Q: What is the target, and where does the binder sit?

A: It is the anaerobic ribonucleoside-triphosphate reductase-activating protein from Bacillota. The site consists mostly of loops, and a helical minibinder of 69 residues lies against them. Every structure and outcome here is computed, and nothing is measured.

Q: Here is the target sequence: MSTVRISGVKKHSSVNGPGVRYVLFFQGCPHNCPGCQNPETHDPMGGTERDTADVIREILQTKYLDGLTFSGGDPLMQPQAVIEIADAAKKAGLNIWLYTGWTFEQILKGAAGETAKEALTRLDVLVDGPFVEKLKTGRAIWRGSDNQRLIDVQQSLKENKVTELPESKVNQE

And here is the starting binder: SLEKEIRRSKKEVLRDIEKLKDKEAKEFMEDIFEEFAKLIEKKRKEGILSIRAVFVYAQPIRNKAEEVQ

Structure prediction before any mutation:
């Protein structure tokens, strides 16, 4: 059974994806984005080490969830934990969102490693791309900056090309 | 105005939460409301909040309150 280093948990959140989600904030991030919204998550030796079995148990015991969001630093720094937790959450009927500073294309090329490529296959939606402070916007729902995309992972893998959710392009006045 | 819409949306969400009878549901919905209120204030202070965004952030909360009622 694997372990995971996390910086925190929010059992019920409506601002980290649609509906009400369990949000797991991973510890460790290699991207060093200026103005990062979670700078406390960058140190890979920070946070708290948890058994993935214990995290899974907590998720399954949490009522009223629509989905699970992997966030924090970058969850793809710990891709085996993503796989284990996502597989259990999907069995429970939760849809899976993941925030990462890599792009979908970078992950497919192995920039985050082969296990991260495997983790990608477990996701319903990938919010990809680094936070870019000068592209910060309140009009982009579920994204911190306009360069980031909401990718329909399963459809994109099926069609062998990026398919974005409609919400990815909604910037309305 | 944006301020009026923020006040209206907060009032509507709080009203939905106050109707809840189940203590556990009410507690997590109150946490969700606090999260929403903090996000709205942050984006307003940063000058990046639109009236439409207030609706988009509020609607899922109201939907969940109705579901758990």
């Amino acid at each position: 059974m694997s372990t995971v280093r996390i910086s925190g948990v929010k059992k019920h959140s409506s601002v980290n994806g649609p509906g009400v989600r369990y949000v797991l904030f991973f510890q460790g991030c290699p991207h060093n984005c200026p103005g990062c919204q979670n700078p406390e998550t960058h140190d890979p030796m920070g946070g708290t080490e948890r058994d993935t079995a214990d995290v899974i148990r907590e998720i399954l015991q949490t009522k009223y969830l629509d989905g699970l969001t992997f966030s924090g630093g970058d969850p793809l720094m710990q891709p085996q934990a993503v796989i284990e937790i996502a597989d259990a959450a999907k069995k429970a009927g939760l849809n899976i969102w993941l925030y990462t500073g890599w792009t979908f294309e970078q992950i497919l090329k192995g920039a985050a490693g082969e296990t991260a490529k495997e983790a990608l296959t477990r996701l319903d939606v990938l919010v990809d791309g680094p936070f870019v402070e000068k592209l910060k916007t309140g009009r982009a729902i579920w994204r911190g900056s306009d360069n980031q995309r909401l990718i329909d992972v399963q459809q994109s893998l099926k069609e062998n090309k990026v398919t974005e959710l409609p919400e990815s392009k909604v910037n309305q006045e | 105005s944006l301020e009026k819409e923020i006040r209206r949306s907060k009032k509507e969400v709080l009203r939905d939460i106050e109707k809840l009878k189940d203590k556990e549901a009410k507690e997590f919905m109150e946490d969700i409301f606090e999260e929403f209120a903090k996000l709205i204030e942050k984006k307003r202070k940063e000058g990046i909040l639109s009236i439409r965004a207030v609706f988009v952030y509020a609607q899922p909360i109201r939907n969940k309150a109705e579901e758990v009622q």

How do they meet?

A: On binder helix 2, Phe28, Ile32, Glu35 and Leu39 line the target loop running from His12 to Val20, while Glu24 and Glu46 form salt bridges with target Lys63 and Lys136. On helix 3, Val56 touches target Ile141, and Lys64 pairs with target Asp66. Each round is compared with the reference, the best design so far, beginning with this one.

Q: What happens in round 1, with I32H+Y57W?

A: It scores far below the reference. Binder Ile32 rests against target His12 and Val20, where a more polar histidine may fit poorly, while binder Tyr57 has no steady partner. The variant cannot be placed reliably, so its new contacts are unknown.

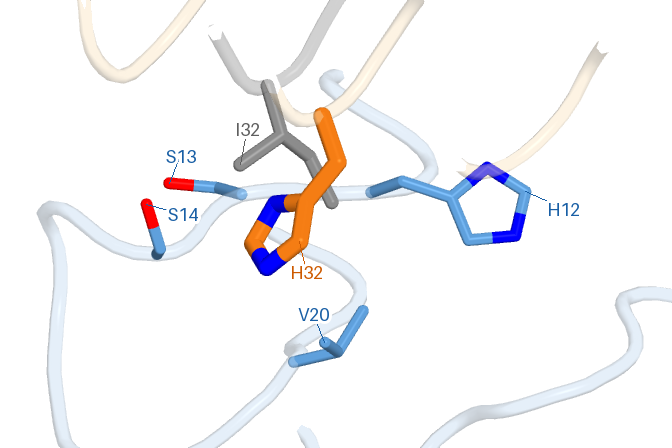
I32H near target His12, Ser13, Ser14 and Val20, with the old side chain gray, the new one orange and target residues blue. These views use one predicted model apiece and draw its polar contacts as dashes; the discussion ignores those that don't recur across predictions.

Q: And E35I+I61V in round 2?

A: The calculation strongly disfavors it and finds no dependable pose. Binder Glu35 hydrogen-bonds to target Ser13 and the Ser14 backbone, which an isoleucine side chain cannot do. Binder Ile61 only grazes target Ser14, though its edit may contribute.

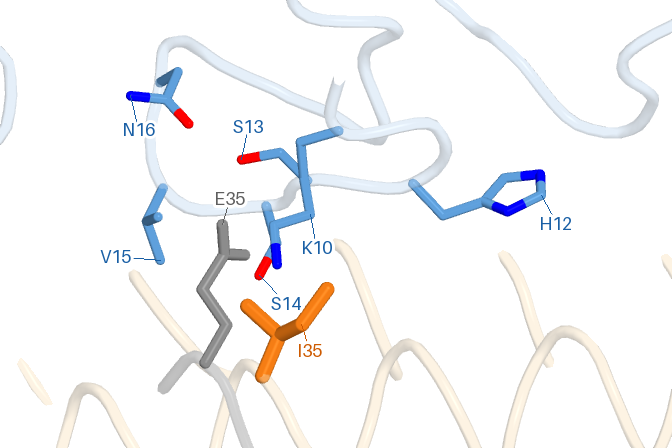
E35I beside target Lys10, Ser13, Ser14 and Val15.

Q: How does round 3, F28Y+E35R+K64E, fare?

A: It scores far below the reference, and its placement is uncertain. Both charge reversals are suspect: binder Arg35 would lie near target Lys10, and binder Glu64 would face target Asp66, turning a salt bridge into repulsion. F28Y also adds a hydroxyl to the ring touching target His12 and Tyr64.

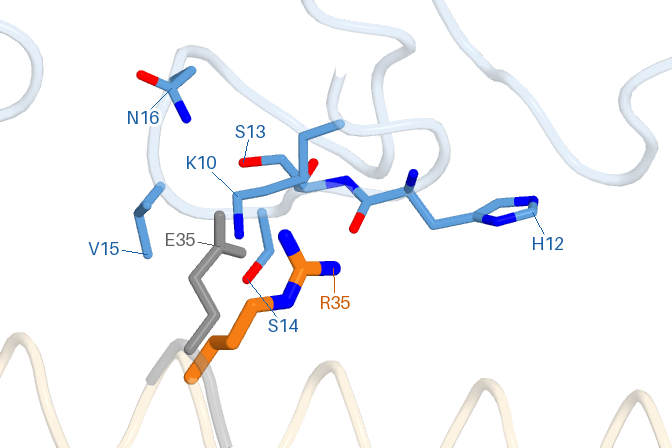
E35R, laid onto the reference pose, near target Lys10, Ser13 and Ser14.

Q: Round 4 is E35D+K43Q. What comes of it?

A: It is heavily disfavored, with no trustworthy pose. Aspartate keeps the charge of binder Glu35 but is one carbon shorter, so it may not reach target Ser13 and Ser14. Binder Lys43 has only a glancing contact with target Thr137 to lose.

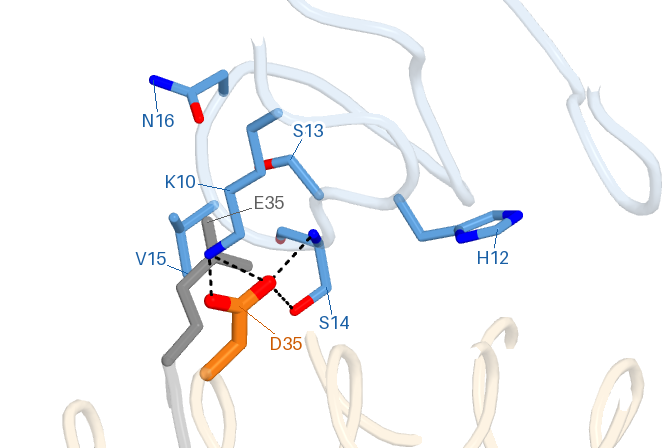
E35D next to target Ser13, Ser14 and Val15.

Q: What about Y57V+V68Y in round 5?

A: That scores below the reference. Binder Val68 leans on target Tyr64, where a large ring might crowd, and Y57V puts a weaker helix former into helix 3. Without a settled pose, the contacts cannot distinguish these explanations.

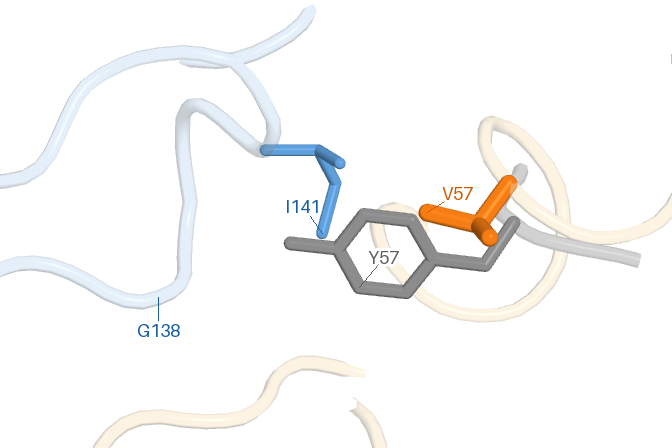
Y57V with target Gly138 and Ile141.

Q: And round 6, E35W+R52S?

A: It scores about level, so the reference stays. Binder Trp35 keeps a hydrogen bond to target Ser13, loses the one to Ser14, adds one to Asn16, and lies against Lys10 and Phe25. Binder Ser52 brushes target Ile141, whereas the arginine brushes Val170 and Glu173. Binder Asp31 gains a salt bridge to target Lys10, while binder Glu46 loses its own to target Lys136. Gains and losses may cancel.

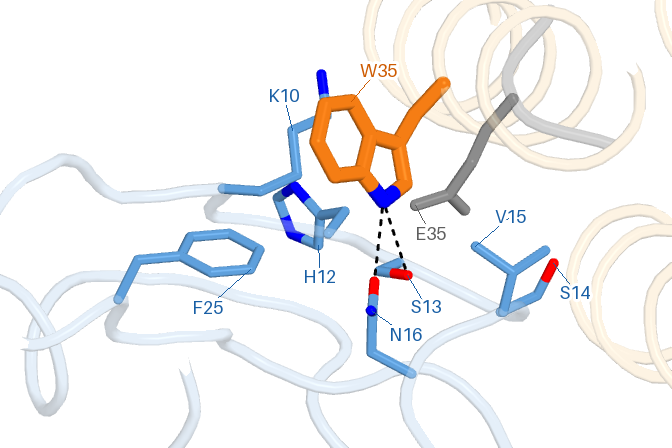
E35W among target Lys10, Ser13, Asn16 and Phe25.

Q: What does A25L+E46L do in round 7?

A: The calculation disfavors it and leaves the pose unresolved. Leucine cannot replace the salt bridge from binder Glu46 to target Lys136, a plausible cost. The other edit enlarges binder Ala25, which scarcely reaches target Tyr64.

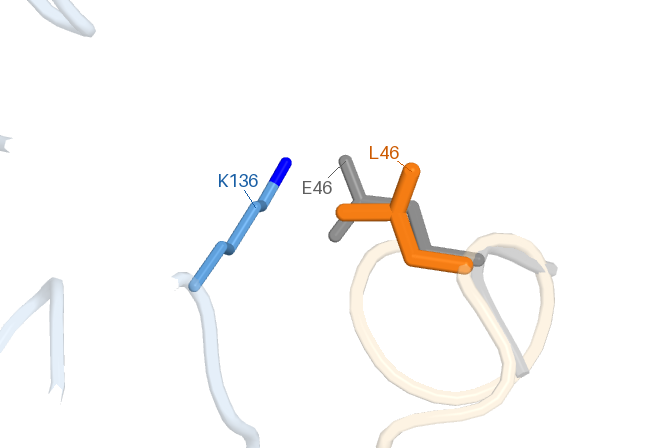
E46L, laid onto the reference pose, beside target Lys136.

Q: How about R52E+V56T+Y57L in round 8?

A: It scores far below the reference, with no reliable placement. Threonine brings a hydroxyl to the nonpolar contact between binder Val56 and target Ile141, and binder Glu52 would put an acid near target Glu173. Either could hurt, and the share of Y57L is unknown.

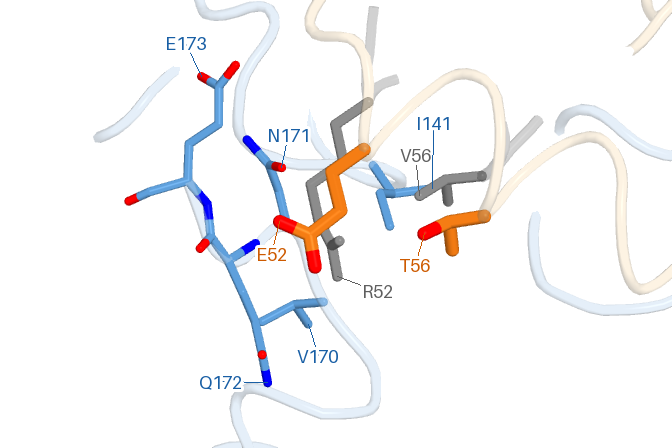
V56T and R52E near target Ile141, Val170 and Glu173.

Q: What happens with F28I+I32L in round 9?

A: It scores far above the reference and takes its place. Binder Ile28 keeps the phenylalanine's partners, target His12 and Tyr64. Binder Leu32 retains target His12 and Val20 and also reaches Ser13. Binder Ala25 now settles against target Tyr64, although binder Lys64 loses its hydrogen bond to that residue's backbone. The two aliphatic side chains probably seat the helix more snugly, but neither can be credited alone.

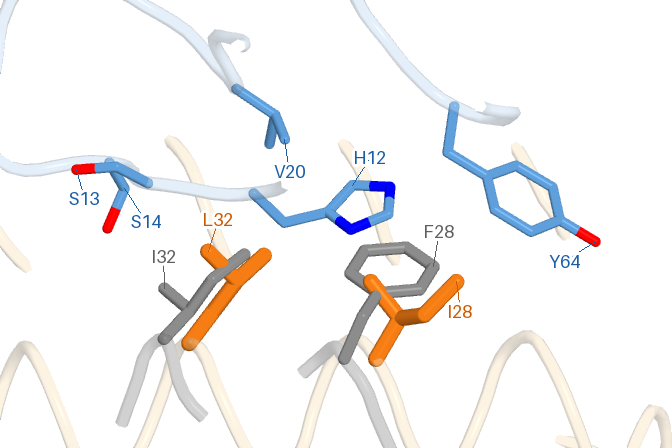
F28I and I32L against target His12, Ser13, Val20 and Tyr64.

Q: And I28F+I61S in round 10?

A: It is strongly disfavored, and no clear pose emerges. The restored ring may fit poorly by target His12 and Tyr64. Alternatively, serine may destabilize the binder, since Ile61 hardly meets the target and could support the fold.

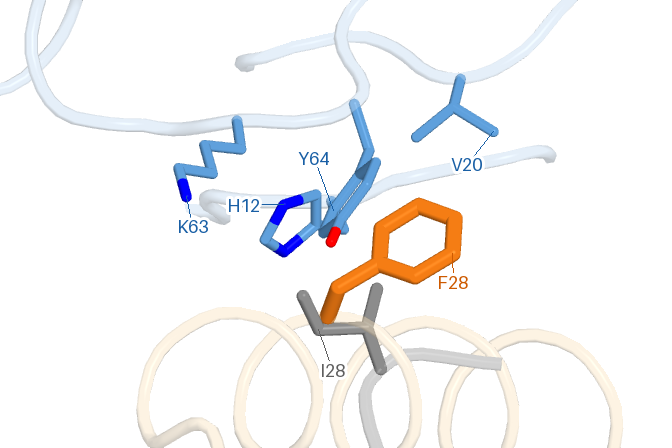
I28F near target His12, Val20, Lys63 and Tyr64.

Q: Round 11 brings A25M+E35F+Y57F. How does it do?

A: It scores far below the reference. Binder Phe35 still touches target Lys10, Ser13 and Val15 but lacks the glutamate's hydrogen bonds. Binder Met25 stays on target Tyr64. Binder Phe57 keeps target Ile141 and Trp142, which the tyrosine contacts in this reference, and adds Val15. With that packing preserved, the missing hydrogen bonds are a likely cause.

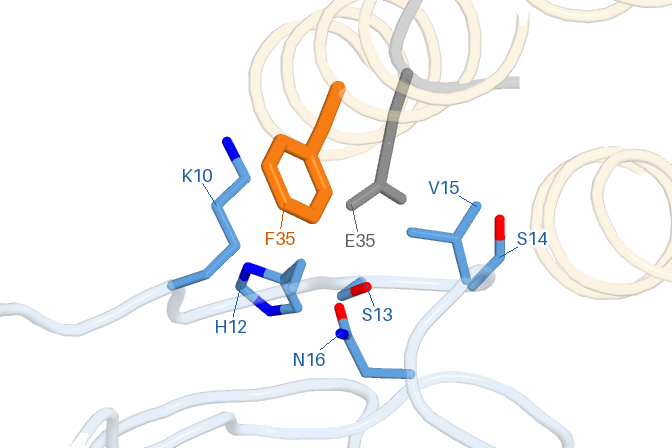
E35F beside target Lys10, Ser13 and Val15.

Q: What of E35S+I61S+V68Y in round 12?

A: The calculation disfavors it by a wide margin and cannot position it with confidence. Serine is probably too short to reproduce the bonds from binder Glu35 to target Ser13 and Ser14. Both companion edits also appear in earlier disfavored variants, so the cause remains open.

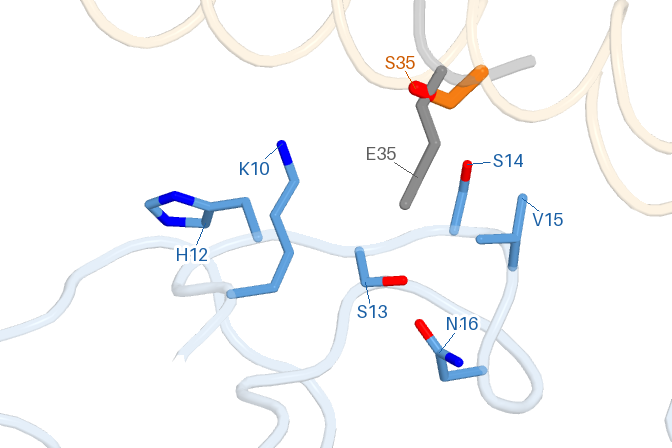
E35S near target Ser13, Ser14 and Val15.

Q: How does Y57L+Q59R+P60N fare in round 13?

A: It is favored and becomes the reference. Binder Pro60 simply rests on target Gly19, whereas the asparagine hydrogen-bonds to the backbones of target Ser14, Gly17 and Gly19, and to Gln172. An amide suits exposed loop backbone, and removing proline may also relax helix 3. Binder Leu57 trades target Ile141 for Val15 while keeping Trp142, and binder Arg59 just skims target Gln172. The contacts point to P60N, though it is not isolated.

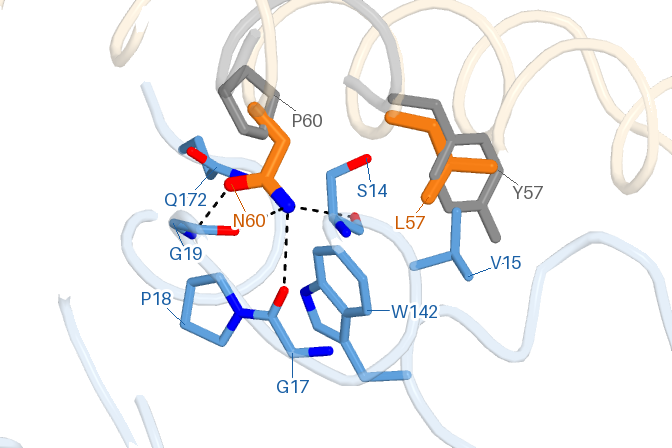
P60N and Y57L with target Ser14, Val15, Gly17, Gly19, Trp142 and Gln172.

Q: And round 14, I28S+K42A?

A: It scores below the reference. Binder Ser28 still touches target Tyr64 but loses His12, and binder Ala42 gives up the lysine's hydrogen bond to target Gln37. Both shorter side chains shed a contact, so either may be responsible.

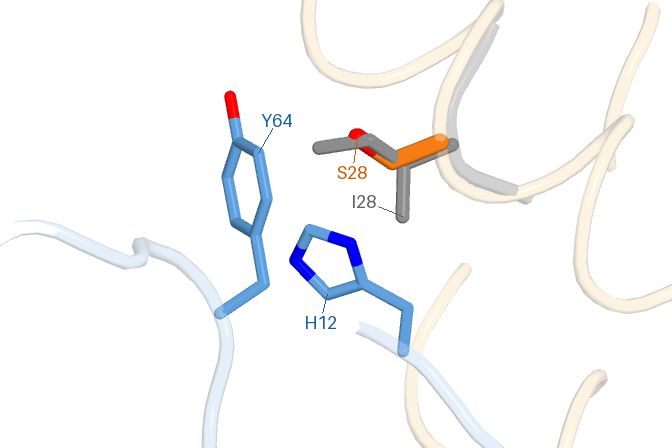
I28S by target His12 and Tyr64.

Q: What comes of L57Y+E66K in round 15?

A: The calculation favors it, and both edits carry forward. Binder Tyr57 keeps the leucine's contacts with target Val15 and Trp142, adds Ile141, and hydrogen-bonds to the Trp142 backbone. A ring with a hydroxyl seems to suit this nonpolar patch. Binder Asn60 loses its hydrogen bonds to target Gly17 and Gln172. Binder position 66 has no steady contact before or after, so contacts cannot explain any effect it has.

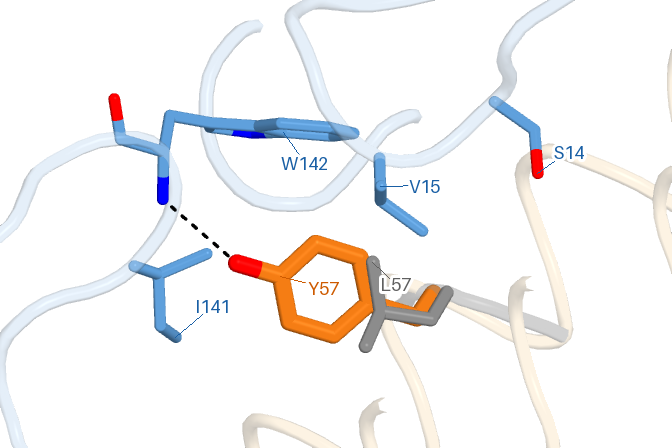
L57Y against target Val15, Ile141 and Trp142.

Q: What about E35F+V56W+K64R in round 16?

A: It scores far below the reference. Binder Phe35 again lacks the hydrogen bonds to target Ser13 and Ser14. Binder Trp56 loses target Trp142 while gaining Gln172 and a bond to the Asn171 backbone. Binder Arg64 keeps the salt bridge to target Asp66 but drops the bond to the Tyr64 backbone. The new contacts apparently fail to offset these losses.

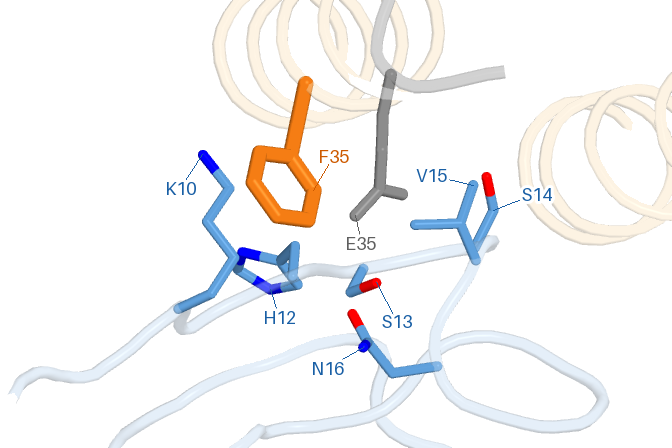
E35F next to target Lys10, Ser13, Ser14 and Val15.

Q: Which design is best overall?

A: The one from round 15, which scores far above the start and has a confidently predicted interface. It carries F28I+I32L+Q59R+P60N+E66K, with Tyr57 restored.

Its sequence is: SLEKEIRRSKKEVLRDIEKLKDKEAKEIMEDLFEEFAKLIEKKRKEGILSIRAVFVYARNIRNKAKEVQ

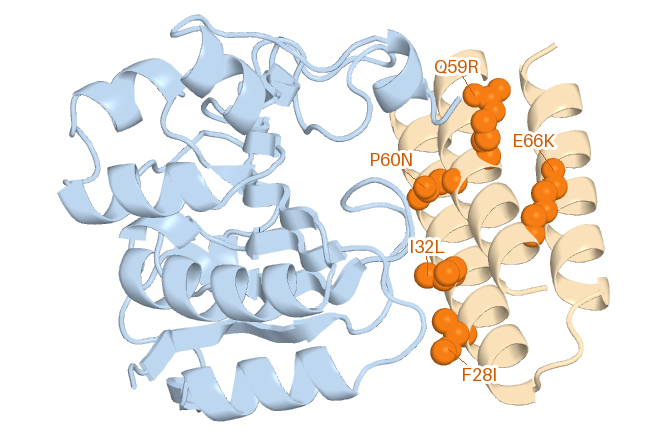
The whole final complex, with the target pale blue, the binder pale orange and side chains that differ from the start as orange spheres.

Q: What does this target want from a binder?

A: On helix 2, the predictions favor aliphatic Ile28 and Leu32 together, covering target His12, Val20 and Tyr64. Binder position 35 appears to need both reach and a hydrogen bond to target Ser13. Glutamate supplies these, as does tryptophan in the only variant that replaces it and holds level.

On helix 3, they favor designs with an amide at position 60 for the backbones of target Ser14 and Gly19, and with Val56 and Tyr57 over target Ile141 and Trp142. The best design also keeps salt bridges from binder Glu24, Glu46 and Lys64 to target Lys63, Lys136 and Asp66, respectively.

The predictions disfavor variants that put polar side chains at binder positions 28, 32 or 56, shorten Glu35 or remove its hydrogen bonding, or reverse the charge at 35 or 64. Because every round combines edits, each of these single-position preferences is an inference.